# Designing a minibinder for 5-carboxymethyl-2-hydroxymuconate isomerase

The target is 5-carboxymethyl-2-hydroxymuconate isomerase from Pseudomonadota.

Target sequence: MPHLVIEATANLRLETSPGELLEQANAALFASGQFGEADIKSRFVTLEAYRQGTAAVERAYLHACLSILDGRDAATRQALGESLCEVLAGAVAGGGEEGVQVSVEVREMERASYAKRVVARQR

Starting binder: MRRGRSPDDEERRAAYLAAAEELYRAYYKNSKAGLYYRLLMRAYASGSVERAEQTLEIFARLLERR

Modelled complex:
Amino acid sequence: MPHLVIEATANLRLETSPGELLEQANAALFASGQFGEADIKSRFVTLEAYRQGTAAVERAYLHACLSILDGRDAATRQALGESLCEVLAGAVAGGGEEGVQVSVEVREMERASYAKRVVARQR
Amino acid sequence: MRRGRSPDDEERRAAYLAAAEELYRAYYKNSKAGLYYRLLMRAYASGSVERAEQTLEIFARLLERR
């Protein structure tokens, strides 16, 4: 941990490639001081089927979920979410009349519910 | 309470702040420069000087690609 999933509607226009956005997001998480560098794992998912609201208007959105182990206080979680939200917003290439909605949720995983192993190769 | 800082830590922190300001000045027209500067200030305030220096190097590389 941490685990970051960034999802974006397929019609969303980005100023950067998804790979560059992941680099920027990981850098922001590292800058927080909360995580070991190699533990930060992120992925980008393009949403091919999506809907925002009920109006007959073409819209786009960008949402990320950061999963972290429990034990951090609310101020730390809020700062992580705000930093990621700023990175994501800076990646959007424009939003039309309504703008593009960008959101981040920081979720806590219970330590008892999380398992991790490093598989070593000795060749 | 944190333990007191060594003279080496204070010199490194001063050099860090100067380098962060220089990086911002060099790239202020880039839309991400302000964000990275704020993140560098958070790293300075909350972490070891070593982590702050590594963060600066990462952001410098990201800005230089642009």
């Amino acid at each position: 941990m941490p685990h970051l999933v960034i999802e974006a509607t397929a019609n969303l226009r980005l100023e950067t490639s998804p790979g560059e956005l992941l680099e920027q997001a990981n850098a922001a998480l590292f800058a927080s001081g909360q995580f070991g560098e190699a533990d930060i794992k992120s992925r980008f998912v393009t949403l091919e089927a999506y809907r925002q609201g009920t109006a007959a208007v073409e819209r786009a959105y960008l949402h990320a979920c950061l999963s972290i182990l429990d034990g951090r206080d609310a101020a730390t979680r809020q700062a992580l979410g705000e930093s990621l939200c700023e990175v994501l917003a800076g990646a959007v290439a424009g939003g039309g009349e309504e703008g593009v909605q960008v959101s981040v949720e920081v979720r806590e995983m219970e330590r008892a519910s999380y398992a991790k192993r490093v598989v070593a190769r000795q060749r | 309470m944190r333990r007191g800082r060594s003279p080496d830590d204070e010199e490194r922190r001063a050099a860090y702040l100067a380098a962060a300001e220089e990086l911002y000045r060099a790239y202020y027209k880039n839309s991400k420069a302000g964000l990275y500067y704020r993140l560098l200030m958070r790293a300075y305030a909350s972490g070891s000087v070593e982590r702050a220096e590594q963060t600066l190097e990462i952001f410098a590389r990201l800005l230089e690609r642009r």

Every structure and binding outcome here comes from calculation, not from experiment.

## Along helices 2 and 3

What happens with Y to F at position 36, in the binder's helix 2? Predicted binding is essentially unchanged. Tyrosine only grazes target Q24, and phenylalanine, lacking the hydroxyl, rests against it without evident benefit. The starting design remains the reference, the best so far, on which each new design is built.

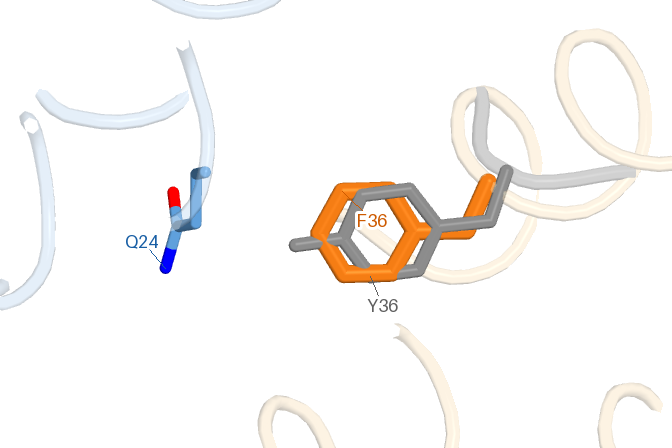
Y to F at position 36 beside target Q24, with the old side chain gray, the new one orange and the target blue. The close-ups each come from a single predicted structure, whose polar contacts are dashed; the discussion ignores those that don't recur across predictions.

How about S to R at position 31, in the same helix? This is predicted to be tolerated, with no real gain. Serine scarcely reaches target E15, whereas arginine forms a salt bridge with it and hydrogen-bonds to the target's V92 backbone. Displacing water may offset these polar contacts. The reference keeps S31.

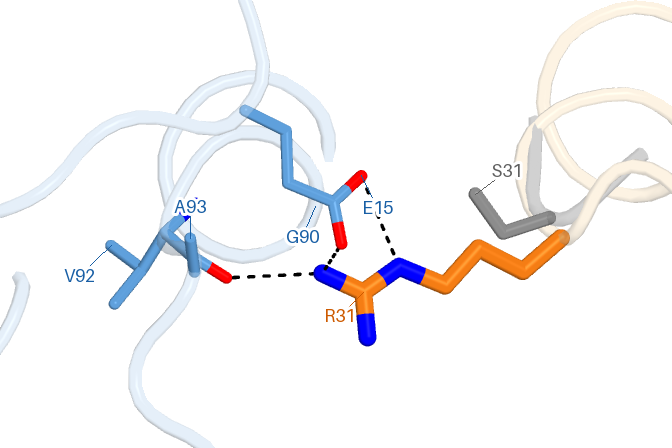
S to R at position 31, with target E15, G90, V92 and A93.

What follows from R to P at both positions 38 and 51? Predicted binding is weaker, so both arginines stay. R38 in helix 2 pairs with target E86, while R51 in helix 3 hydrogen-bonds to the target backbone at F30 and F35 and lies against F30 and G33. The new design cannot be placed reliably, but proline can make none of those bonds and tends to disrupt helices.

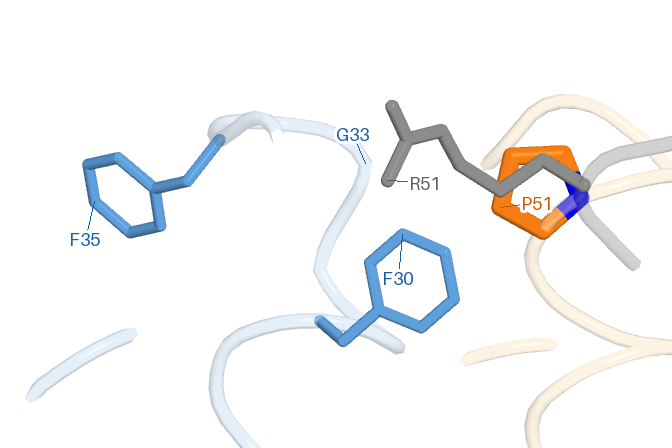
R to P at position 51, with target F30, G33 and F35.

Does T to S at position 55, in helix 3, matter? It is predicted to be advantageous, and this design becomes the reference. Both side chains sit against target A31, so the contacts do not explain the gain. Losing a methyl group may ease a tight fit.

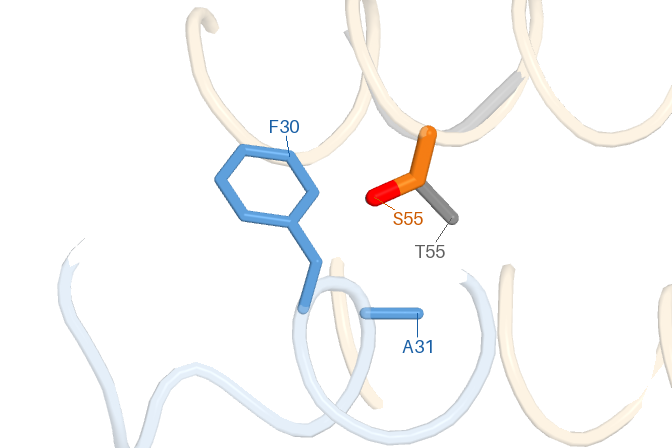
T to S at position 55, with target F30 and A31.

What about I to Y at position 58 with L to G at position 62? Predicted binding is greatly reduced, and neither is kept. In the reference, these helix 3 residues cover the target, I58 at F30 and L62 at E23 and Q24. No dependable bound arrangement emerges afterward. Tyrosine may be too bulky, while glycine removes packing and can loosen a helix.

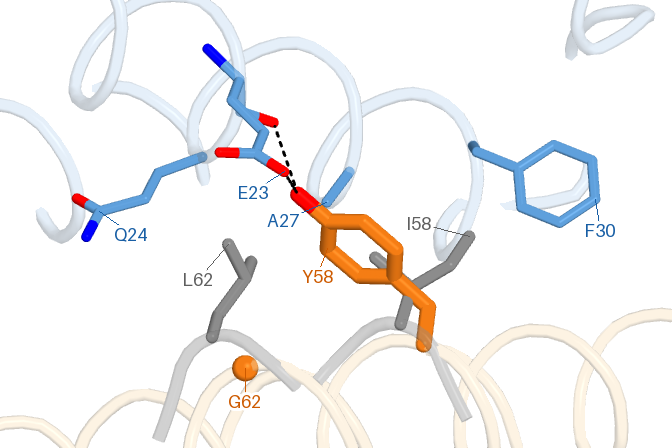
I to Y at position 58 and L to G at position 62, with target E23, Q24, A27 and F30.

## The connecting loop and its flanking helices

How does the binder respond to G to A at position 47? The calculation strongly disfavors it, and the reference stands. G47, in the loop between helices 2 and 3, has no consistent target contact, yet the alanine design cannot be positioned with confidence. Contacts offer no explanation, though the loop's shape may be sensitive in this sequence.

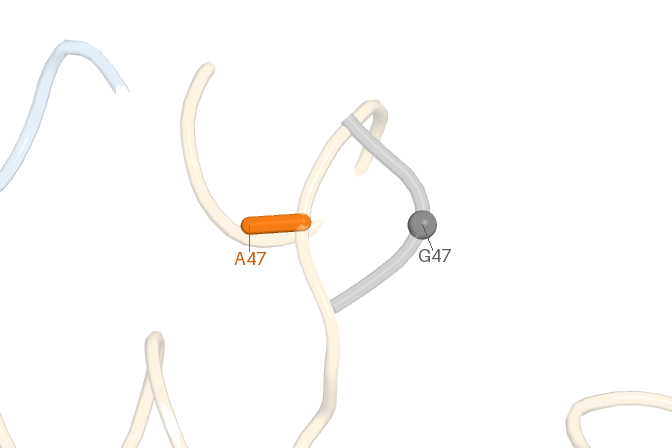
G to A at position 47, overlaid on the earlier design's pose, with no target residue near enough to draw.

And L to I at position 35, in helix 2? Predicted binding is improved, making this the reference. Isoleucine lies against target E86 and V87, just as leucine does. The partners are the same, so a snugger fit from branching nearer the backbone is only a possibility.

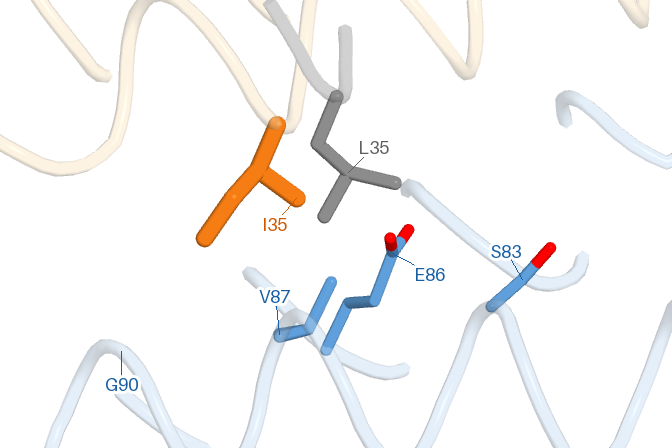
L to I at position 35, with target S83, E86, V87 and G90.

What if Y to F at position 36 accompanies Q to R at position 54? This design is expected to be a weaker binder and is set aside. F36 again makes fuller contact with target Q24, and position 54, in helix 3, meets target F30 either way. The earlier neutral result for F36 casts suspicion on arginine, although no lost contact accounts for it.

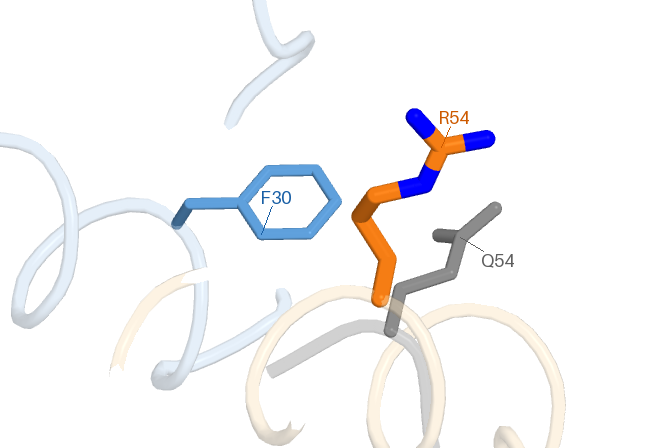
Q to R at position 54, with target F30.

## The helical face, from position 31 to 59

What comes of K to H at position 32 plus F to Y at position 59? Predicted binding is far weaker, leaving the reference in place. K32 forms a salt bridge with target E15 and leans on Q24, while F59 covers target A27 and A31. The substituted binder has no trustworthy placement. Histidine is shorter than lysine and mostly uncharged, and tyrosine adds polarity, so either could contribute.

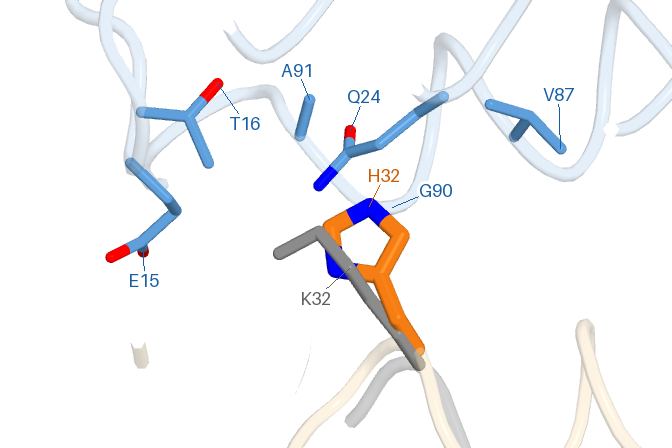
K to H at position 32, with target residues including E15, T16 and Q24.

What does F to Y at position 59 do alone? It is predicted to be severely damaging, even with K32 intact, so F59 stays. Again the bound arrangement is uncertain. Target A27 and A31 offer small nonpolar side chains, probably leaving the added hydroxyl without room or a hydrogen-bond partner.

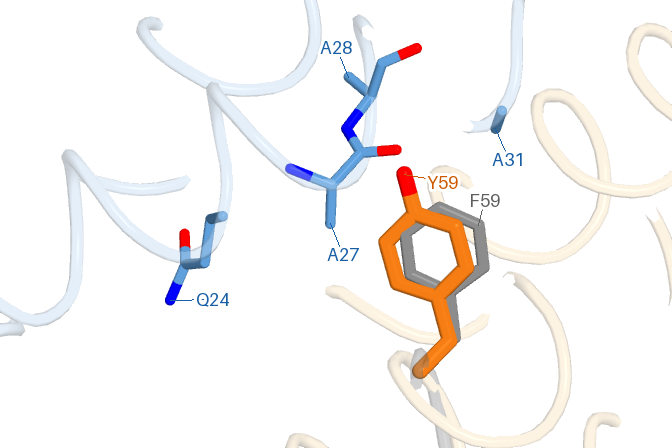
F to Y at position 59, with target Q24, A27, A28 and A31.

How does L to Q at position 39, in helix 2, fare? It is disfavored by the calculation and dropped. Leucine contacts target A28 and S83; glutamine keeps A28, adds V87 and hydrogen-bonds to S83. Binder Y36 gains a hydrogen bond to target Q24, but binder R42 trades its bond to S83 for simple packing. The amide may compete with R42 at a site better suited to a nonpolar group.

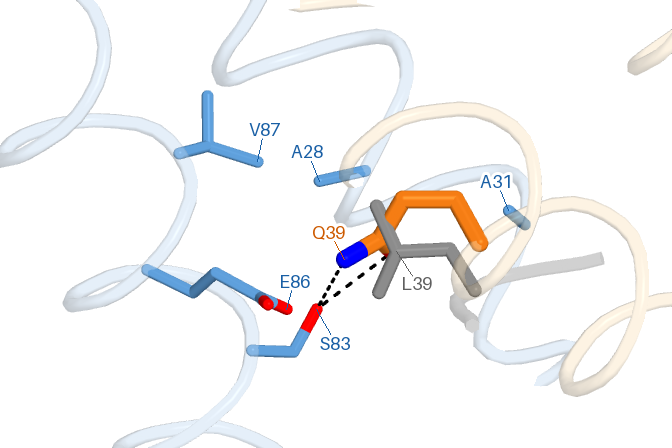
L to Q at position 39, with target residues including A28, S83 and V87.

What about S to R at position 31 together with K to R at position 32? Predicted binding is stronger, and both enter the reference. S31 only brushes target E15 and G90, whereas R31 rests on G90 and hydrogen-bonds to the G90 and V92 backbone. R32 loses lysine's salt bridge to target E15 and most of its Q24 contact. This comparison cannot divide the credit.

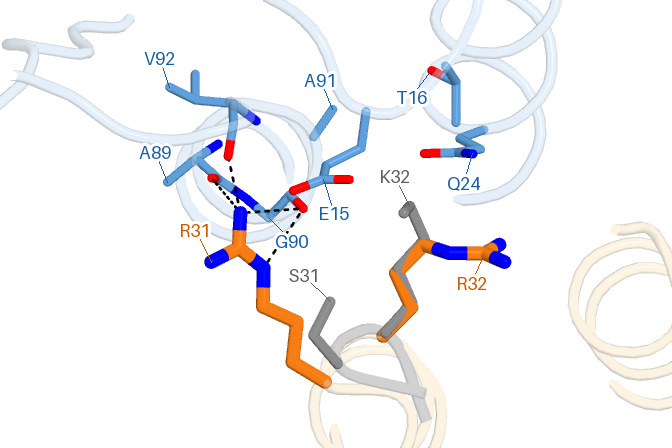
S to R at position 31 and K to R at position 32, with target residues including E15, Q24, G90 and V92.

On this reference, what do Y to F at position 36 and Q to R at position 54 do? Predicted binding is again reduced, and neither carries forward. As before, F36 settles against target Q24 and R54 preserves the contact with target F30. The cause remains unclear, though added positive charge near binder R51 could be unfavorable.

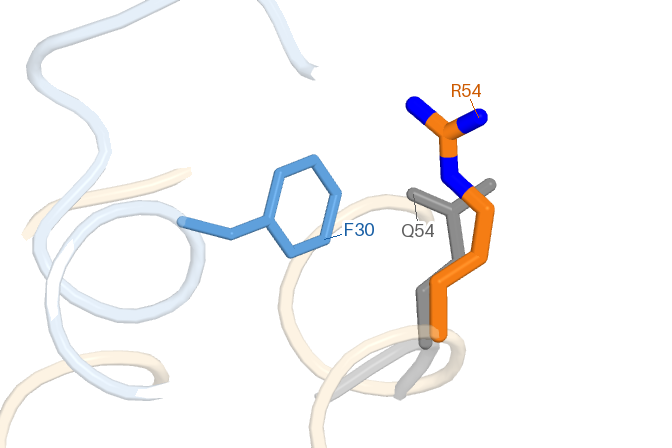
Q to R at position 54, beside target F30.

What is the effect of R to I at position 31 with F to M at position 59? The pair is predicted to be damaging and is discarded. I31 gives up the backbone bonds to target G90 and V92. Flexible M59 only skims target A27, A28 and A31, where the ring had firm contact with A27 and A31. Binder R51 also loses its bond to target F30, although binder L62 gains contact with target E23.

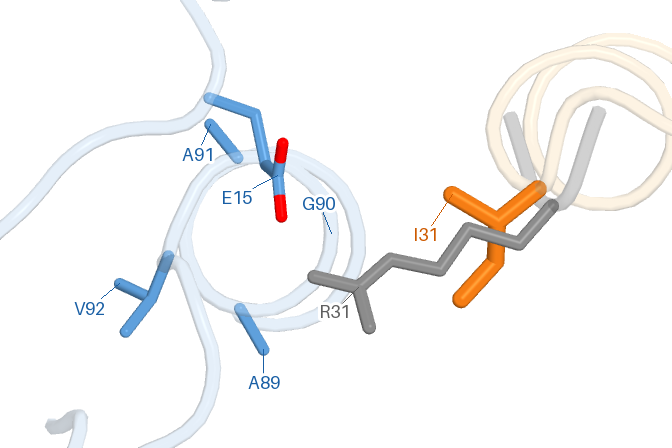
R to I at position 31, with target residues including G90 and V92.

And R to I at position 31 by itself? Predicted binding is about the same, and the reference keeps R31. Isoleucine hardly reaches target G90, so arginine's backbone bonds appear dispensable. This points to M59 as the liability in the previous design, and suggests that R32 matters to the earlier gain.

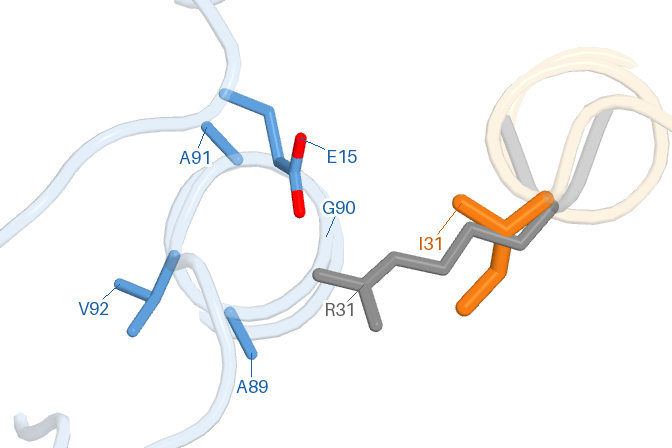
R to I at position 31, with target E15, A89, G90, A91 and V92.

## Helix 2 and the binder's loops

What happens when L to I at position 39 joins G to A at position 47? The calculation favors this design, which becomes the reference. Leucine's packing against target A28 and S83 gives way to light contacts with A28, A31, S83 and V87, and A47 now grazes target A31, S32 and G33. Binder R42 gains a salt bridge to target E86, while binder A43 loses its packing against A31.

A subtle repositioning may be responsible. Alanine alone is strongly disfavored on an earlier reference, so its effect seems to depend on the surrounding sequence.

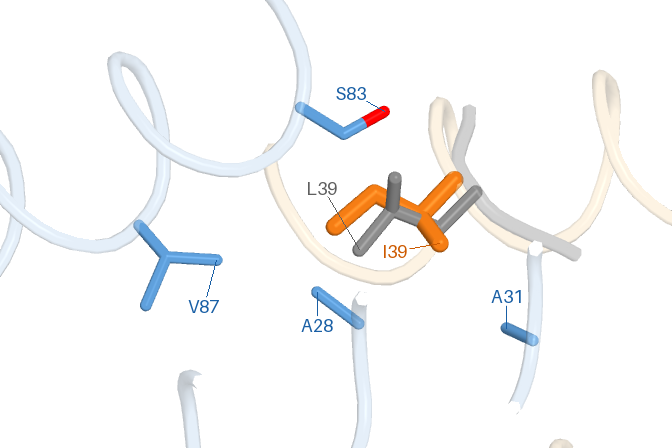
L to I at position 39, with target A28, A31, S83 and V87.

How about I to Y at position 35 with I to R at position 39? This is expected to be a much weaker binder, so both isoleucines remain. I35 sits against target E86 and V87, and I39 lightly touches the neighboring patch. The new design yields no reliable complex, plausibly because a large ring and a long charged chain crowd this region.

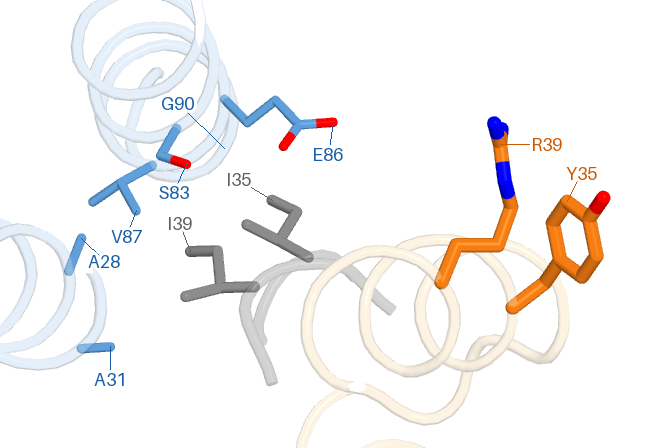
I to Y at position 35 and I to R at position 39, overlaid on the earlier design's pose, with target residues including A28, S83, E86 and V87.

Does R to Y at position 66, the binder's C terminus, make a difference? It is predicted to be tolerated, without displacing the reference. R66 has no stable partner here, while tyrosine rests on target T16 and hydrogen-bonds to Q24. Binder Y36 also bonds to Q24, and binder L62 meets target E23. The cost of ordering a loose tail may cancel these additions.

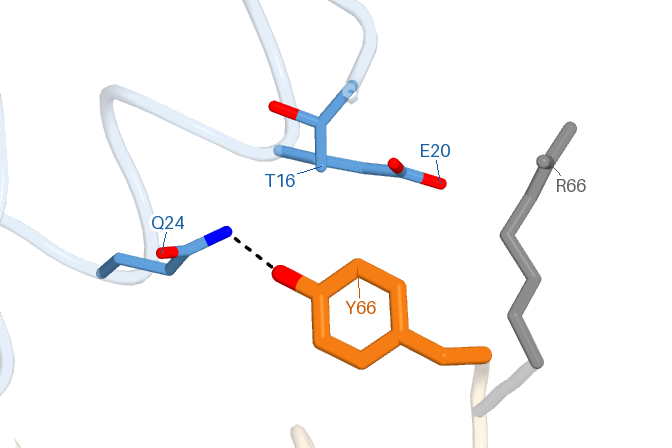
R to Y at position 66, with target T16, E20 and Q24.

## The whole interface

The best design overall is: MRRGRSPDDEERRAAYLAAAEELYRAYYKNRRAGIYYRILMRAYASASVERAEQSLEIFARLLERR

It carries S to R at position 31, K to R at position 32, L to I at positions 35 and 39, G to A at position 47 and T to S at position 55. Its predicted binding is far stronger than the starting design's, and its interface is modelled with confidence.

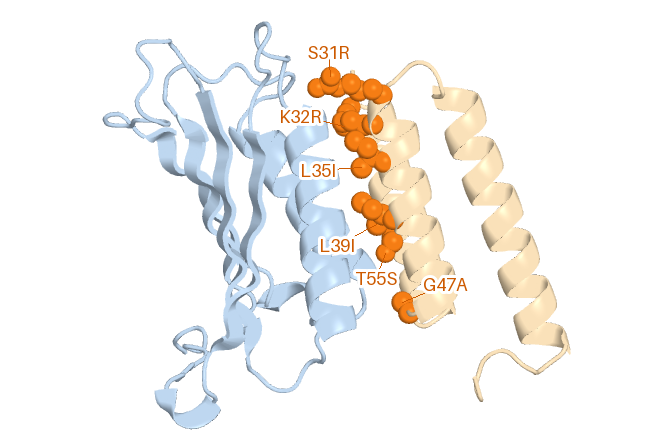
The final complex, with the target pale blue, the binder pale orange and the substituted side chains as orange spheres.

The predictions favor a closely fitted, largely nonpolar center. On helix 3, that means phenylalanine at 59 against target A27, a small serine at 55 against A31, and aliphatic I58 and L62 against F30 and Q24, with glutamine retained at 54. On helix 2, they favor isoleucine at 35 against target E86 and V87, and an aliphatic residue at 39, with I39 and A47 supported only as a pair.

Around this center, the favored design uses arginines. R38 and R42 pair with target E86, R42 also bonds to S83, R65 pairs with E23, and R51 holds the target backbone at F30 and F35. Position 31 is more permissive, accepting arginine or isoleucine beside R32.

The calculations argue against tyrosine or methionine at 59, glutamine at 39 and probably arginine at 54. They also disfavor the paired prolines at 38 and 51, tyrosine at 58 with glycine at 62, and bulky replacements at 35 and 39 together. Extra polar contacts at the edges do not by themselves improve predicted binding.